Side-chain edits to a minibinder modelled against a Streptomyces integrase family protein

The target was an integrase family protein from Streptomyces, possibly a single domain of it. The site spanned several helices, a short stretch of strand and neighbouring loops, where arginine, lysine and histidine lay among other polar and hydrophobic residues. The binder was an 82-residue helical minibinder. All structures, and all gains, losses and neutral effects, were computed rather than measured.

Target sequence: MGTRRVVPWQPERVFAVRAAMVERFRTMVDVGAGCGLRQGEILGLCVDELDFDTGTLHVVQQLKLSLSKPVFAPPKGGKLRDVPLPDPVVEALQEHITRFPPVEVTLPWMRGTGQPVTKRLIFSGPNGGHVWRTSLNEDHWKPSLAKAGVIPEAKSREHAAAREHGMHALRHFYASVLLDAGESIKAVSEYLGHSDPGLTLKVYAHLMPSSRDRARKAIGRALRPQEPGQ

Starting binder sequence: MKKFTLDELKKLAKRVGKEYKKNNPDFDEDDLLDLILMLKKARKKSKDGKALESDHVEDSIFEFFDDDRDYVDIDFDELFDR

A model of the two together, with the target as the first chain:
Amino acid sequence: MGTRRVVPWQPERVFAVRAAMVERFRTMVDVGAGCGLRQGEILGLCVDELDFDTGTLHVVQQLKLSLSKPVFAPPKGGKLRDVPLPDPVVEALQEHITRFPPVEVTLPWMRGTGQPVTKRLIFSGPNGGHVWRTSLNEDHWKPSLAKAGVIPEAKSREHAAAREHGMHALRHFYASVLLDAGESIKAVSEYLGHSDPGLTLKVYAHLMPSSRDRARKAIGRALRPQEPGQ
Amino acid sequence: MKKFTLDELKKLAKRVGKEYKKNNPDFDEDDLLDLILMLKKARKKSKDGKALESDHVEDSIFEFFDDDRDYVDIDFDELFDR
């Protein structure tokens, strides 16, 4: 994996890929782009982690493989986090839950021999189980990229043409939007679940806007006797 | 485009896992085996069925490591002799 500079998707591409996704998995795009979840965290997302009253999504587990067996596990590095749950994502999730009610899935914790845990998953397969990452990527995500014009149709499932456009591209979009809106690297790092803001800087610093005018105005306000926002 | 046989994929997976573990000490032998199994499955689905093209190898490695690909400092051009 190289040190290539991230080029975030434009919103139009996010919308096109969303529209190309099958309805059962379409709201994964809203969660990825709007909350910055990792794919494993999306696959392990439970209805119990949605706090509509406070507008908060609690990122507390992922779905991953351990020796080819699906397991629930803490997020990478054990780093739990709370992320904002924006109104458009709330609306998409509520619509999704109405059409595709949460499904109880029981998997081992951490390892195939781990204690069984039962989660009410937001995203489930058509047969009522968990979503397999490989099937999602090969059968739905990559074909949706092709349908949206992100990759050539002839290369939709069998080629590496999609490697730069995995679902992690939605996290890049999320981070880019926040940085463009003036969020600090520290805040973005927390929302992405990075244990070290240095990683966030390494990946995203080139996207940070230069804001000399904002800095000048802020100091100007602070050094004047007028009261901003009284 | 370079193609990788099963033996080459196993050697590659061990190299990638070793590099990844430098910054991710929780990566264990079960994770390495899962990476190998994923590459073996991708090879069987390839057009050749015997070897996997380097672009598909790279795609599988990115997919396996999800959002942690930035932690993996691997020069794929060197690895693939590109």

In the starting model, binder helix 2 lay against target Leu67, helix 3 against target Arg163, and helix 4 against target Leu199 and Val203. The loop between helices 3 and 4 formed salt bridges with target Arg133 and Arg171. A script chose each edit and applied it to the best design so far.

The Asp55Val variant showed reduced predicted binding to the target. In the starting design, Asp55 of helix 3 only grazed target Arg163. The variant could not be placed reliably on the target, so its contacts offered no explanation. Valine may have removed a useful negative charge near the arginine, or its branched side chain may have suited the helix poorly. Asp55 was retained.

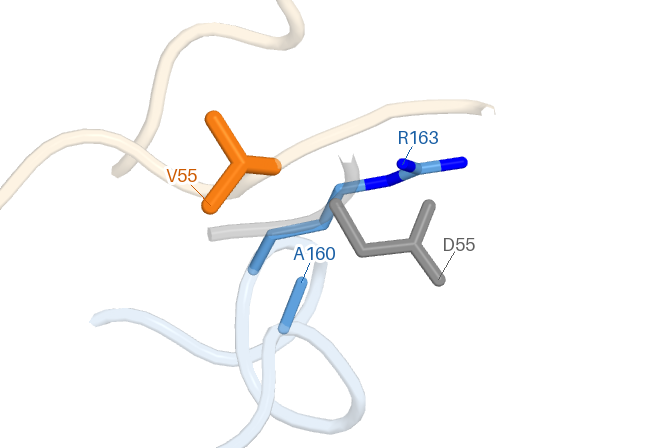
Asp55Val, superposed on the earlier pose near target Ala160 and Arg163, with the old side chain in gray, the new one in orange and target residues in blue. The close-ups each come from a single predicted structure, whose polar contacts are dashed; some don't hold up in repeat predictions, and the text doesn't count them.

The Val72Glu variant was predicted to bind far more avidly than the best design so far. Val72, in helix 4, had made marginal contact with target Met1, whereas the glutamate lay against target Lys202 and Val203 in a shifted pose. Binder Asp30 gained a salt bridge to target Arg111, and binder Asp55 and His56 met target Ala161, while binder Asp68 lost its salt bridge to target Lys76. A long acidic side chain plausibly suited the surroundings of a lysine, although the benefit may have come from the wider rearrangement. Glu72 was carried forward.

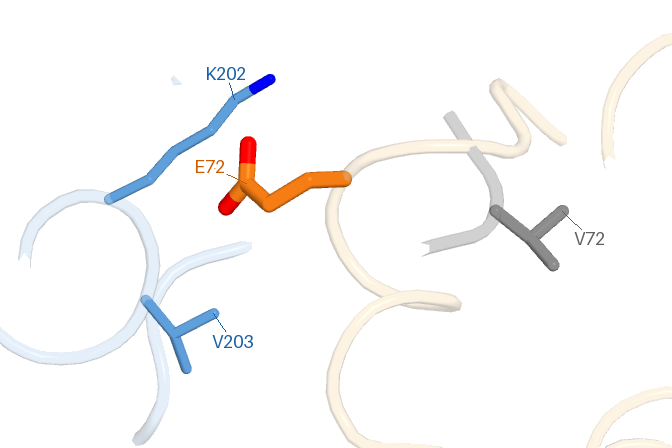
Val72Glu with target Lys202 and Val203, the earlier binder superposed on the variant's pose.

Ile74Phe was annotated as affinity-neutral in the prediction. Neither side chain at this loop position held a stable contact with the target, so the aromatic ring apparently had nothing to engage. The salt bridge from binder Asp30 to target Arg111 disappeared at no evident cost. The edit was not kept.

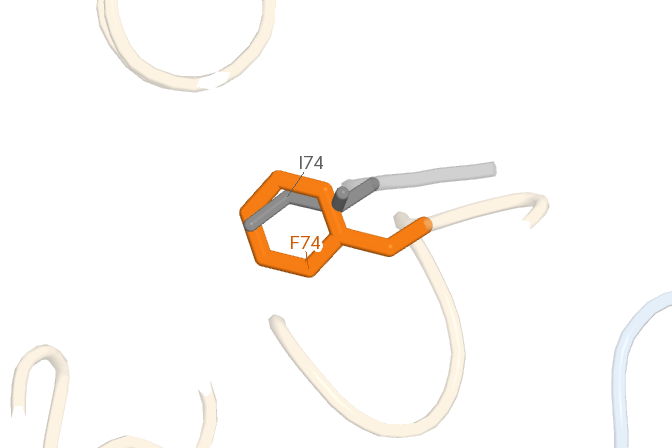
Ile74Phe, with no target residue near enough to be drawn.

The computed binding call for Leu33Lys was a loss. Leu33 of helix 2 rested against target Leu67, and the lysine did too. Elsewhere, binder Asp30 lost its salt bridge to target Arg111, and binder Asp68 its packing against target His194. Lysine can offer its aliphatic stem to a hydrophobic neighbour, but its charged tip probably made it a poorer partner than leucine. Leu33 stayed.

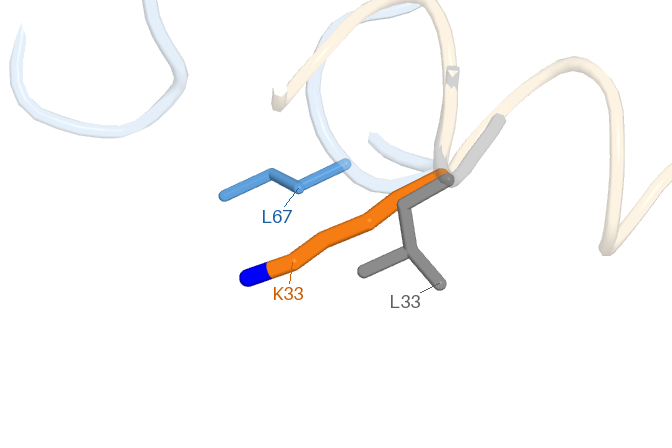
Leu33Lys beside target Leu67.

Binding was modelled for Phe62Tyr, which neither helped nor hurt. Phe62 of helix 3 lay against target Arg163, and tyrosine kept that contact while also reaching target His168. Binder Asp55 and Glu63 gained packing against target Arg163 and Thr134, respectively, but binder Glu72 lost contact with target Lys202. Either aromatic ring seemed adequate here, and the design with phenylalanine remained the best so far.

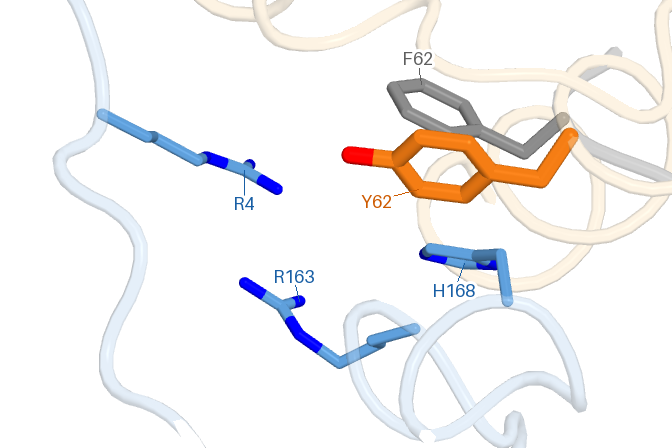
Phe62Tyr with target Arg4, Arg163 and His168.

The Asp66Tyr variant showed greatly reduced binding in the prediction. From the loop after helix 3, Asp66 had formed hydrogen bonds to the backbone of target Gln39 and Gly40 and a salt bridge with target Arg133. Tyrosine instead hydrogen-bonded to the backbone of target Gly166 and lay against target His168. The pose shifted, and new hydrogen bonds from binder Tyr20 and Asn24 to target Lys76 did not compensate. A compact carboxylate can accept backbone hydrogen bonds while pairing with an arginine, a dual role that a bulky, neutral phenol presumably could not fill. The edit was discarded.

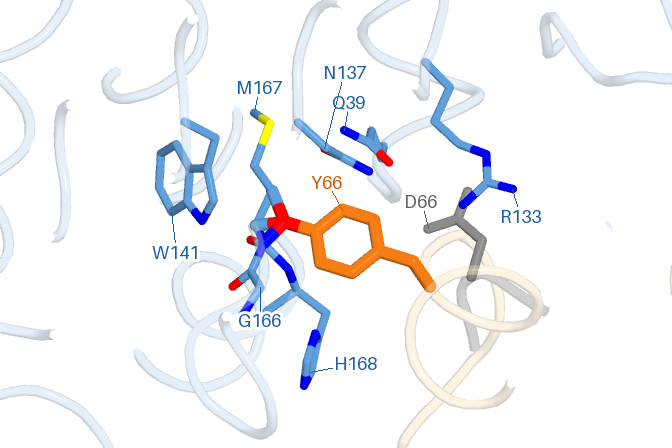
Asp66Tyr among target residues including Gln39, Arg133, Gly166 and His168.

The Ser46Asn variant was expected to bind less avidly than the best design so far. Both serine and asparagine at this loop position merely brushed target Glu158. In the variant, binder Lys47 came close to the similarly charged target Arg157, and binder Glu72 lost contact with target Lys202, although binder Tyr20 gained a hydrogen bond to target Lys76. The cost may therefore have been indirect, in part through charge repulsion. Ser46 was retained.

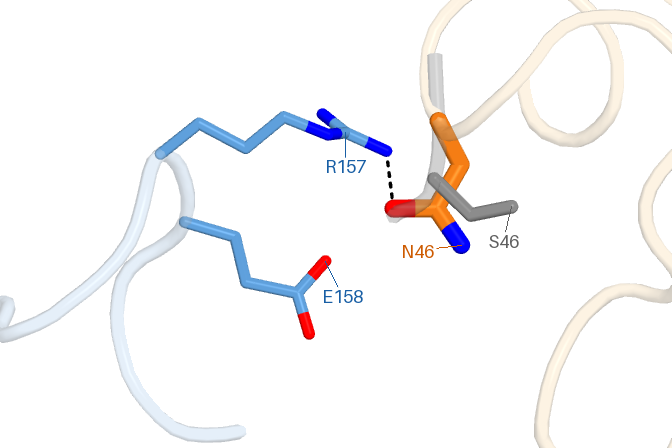
Ser46Asn near target Arg157 and Glu158.

The computed annotation for Asp28Asn was affinity-neutral. The loop residue Asp28 had formed a salt bridge with target Arg111, and its uncharged counterpart made no persistent target contact. That ion pair apparently contributed little, as is common when water competes for both charges. The edit was not adopted.

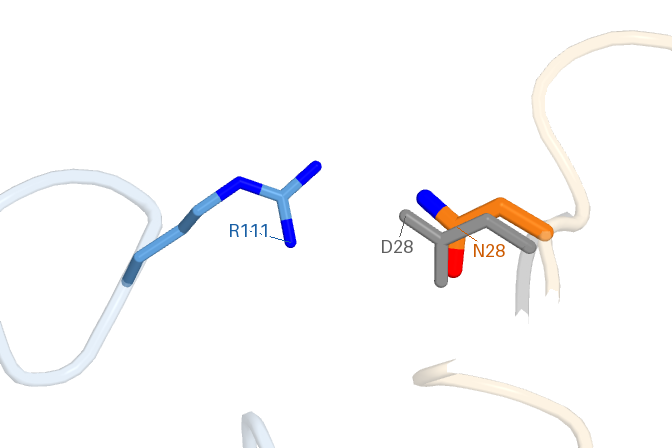
Asp28Asn with target Arg111.

For Asp34Glu, the predicted binding call was a large loss. Asp34 of helix 2 fitted against target Ser66 and Leu67 and hydrogen-bonded to the backbone of Leu67 and Ser68. Glutamate preserved those hydrogen bonds but packed against target Leu65 instead. Contacts changed farther away as well: some formed, while binder Asp66 and Asp68 lost their packing against target Arg133 and His194, respectively. Because the charge was unchanged, length was the likely cause, with one extra methylene perhaps disturbing the fit of the wider interface. Asp34 stayed.

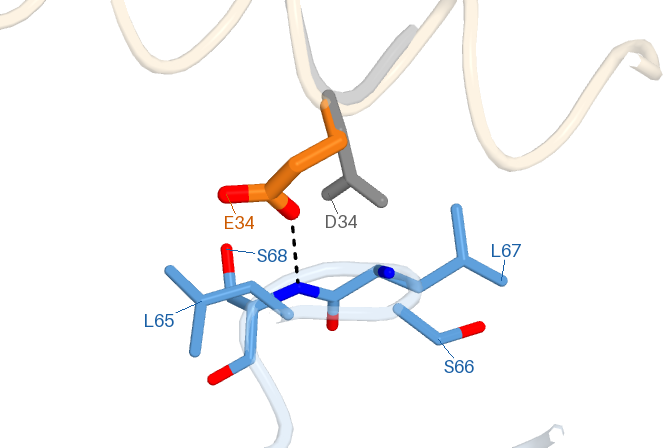
Asp34Glu alongside target Leu65, Ser66, Leu67 and Ser68.

Binding was computed for Asp26Asn, which hurt it severely. Asp26, in a loop, had only a glancing contact with target Gly77, and asparagine had no stable contact. These contacts did not explain so large an effect. Longer-range attraction to the basic site or a role in shaping the binder loop was possible, but neither was demonstrated. The aspartate was kept.

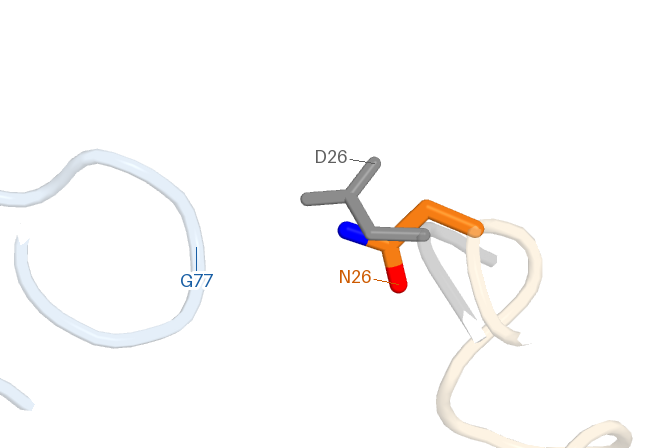
Asp26Asn near target Gly77.

The Asp34Lys variant showed sharply reduced predicted binding. No reliable pose was obtained, so the contacts of the lysine were unknown. Its side chain cannot accept hydrogen bonds from the backbone of target Leu67 and Ser68, and it is much longer than that of aspartate. Taken with the glutamate design, this suggested that the position needed a short hydrogen-bond acceptor. The edit was dropped.

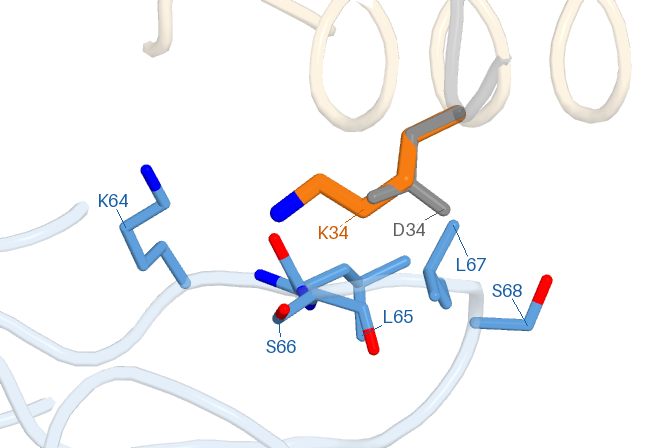
Asp34Lys, superposed on the earlier pose beside target Lys64 through Ser68.

The Asp70Leu variant was predicted to bind more avidly than the best design so far. Neither residue at this helix 4 position was in steady contact with the target, and the changes appeared in helix 3. Binder Asp55 left target Ala161 to form a salt bridge with target Arg163, binder Phe62 moved from that arginine to target His168, and binder Glu63 lost packing against target Asn137. Leucine favors helices more than aspartate does and may have steadied this highly acidic stretch, but no direct contact accounted for the gain. Leu70 was carried forward with Glu72.

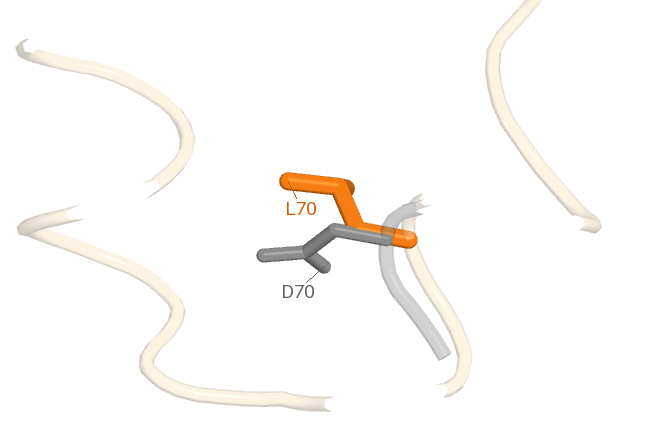
Asp70Leu, with no target residue close enough to be shown.

Asp68Ile was annotated as strongly affinity-reducing in the prediction. Asp68 of helix 4 had formed a salt bridge with target Arg171 and hydrogen bonds with target His194 and Tyr204. Isoleucine nestled against target His172, His194, Val203 and Tyr204 but could supply none of those polar bonds. The broader packing was apparently a poor exchange for satisfying the charged and polar groups there. Asp68 was retained.

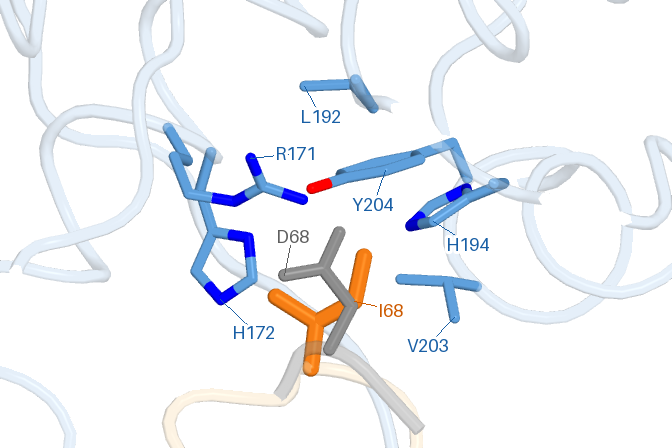
Asp68Ile among target Arg171, His172, Leu192, His194, Val203 and Tyr204.

The modelled binding call for Asp30Ser was no change. Asp30 of helix 2 touched target Leu67, and serine did the same. That contact did not seem to require a negative charge, in keeping with the nonpolar partner. The best design so far was left as it stood.

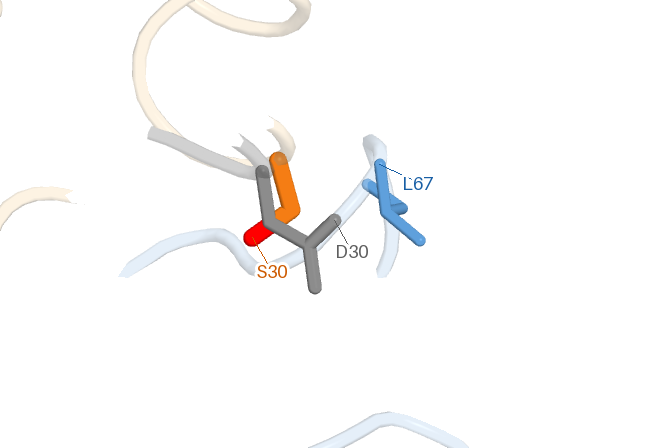
Asp30Ser beside target Leu67.

Binding was modelled for Asp55Phe, which hurt it greatly. In the best design so far, Asp55 lay against target Arg163 and formed a salt bridge with it, whereas phenylalanine found no stable partner. The pose shifted, separating binder His56 from target Ala161 and breaking the salt bridge between binder Glu58 and target Arg4. Valine had also been unfavorable here, before the Asp55 salt bridge formed, so the preference probably reflected a broader need for an acidic or polar residue near Arg163. The edit was discarded.

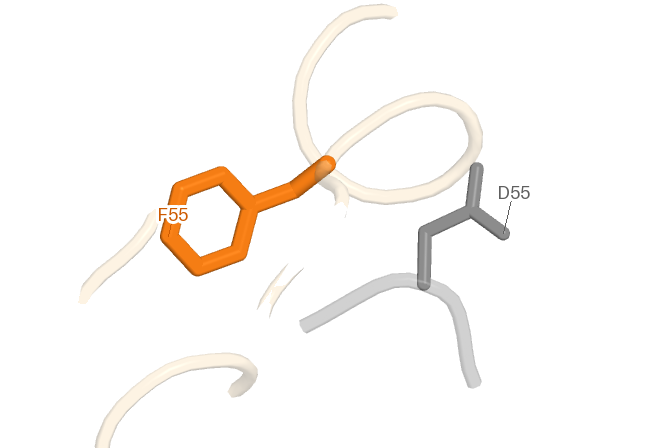
Asp55Phe, the earlier binder superposed on the variant's pose, with no target residue near enough to be drawn.

The best design overall combined Val72Glu and Asp70Leu. It was predicted to bind far better than the starting design, and its interface was modelled with confidence.

Final binder sequence: MKKFTLDELKKLAKRVGKEYKKNNPDFDEDDLLDLILMLKKARKKSKDGKALESDHVEDSIFEFFDDDRLYEDIDFDELFDR

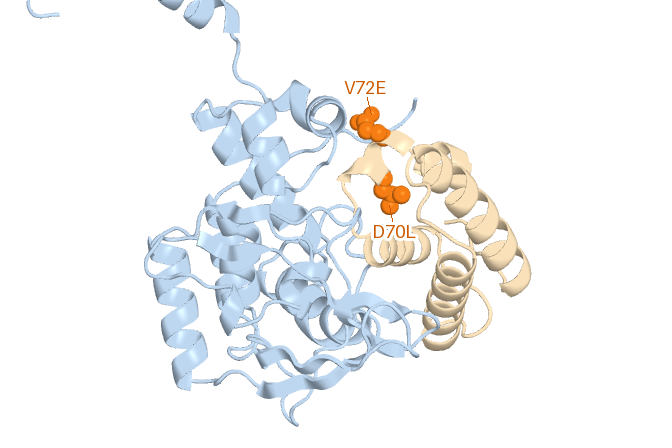
The final complex, with the target in pale blue, the binder in pale orange and the side chains introduced by Asp70Leu and Val72Glu as orange spheres.

Overall, the predictions favored a binder that presented carboxylates to the target's backbone and basic side chains at particular positions. The interface appeared to rest on binder Asp34 at the backbone of target Leu67 and Ser68, Asp55 at target Arg163, Asp66 at target Gln39, Gly40 and Arg133, and Asp68 at target Arg171, His194 and Tyr204. Also favored in the binder were glutamate at position 72 near target Lys202, leucine at 33 against target Leu67 and, for less direct reasons, Leu70, Asp26 and Ser46. Binder positions 28, 30, 62 and 74 each tolerated the one alternative tried. The predictions argued against hydrophobic or aromatic replacements at 55, 66 and 68, against lysine at 33, and against a longer side chain at 34, even one of the same charge.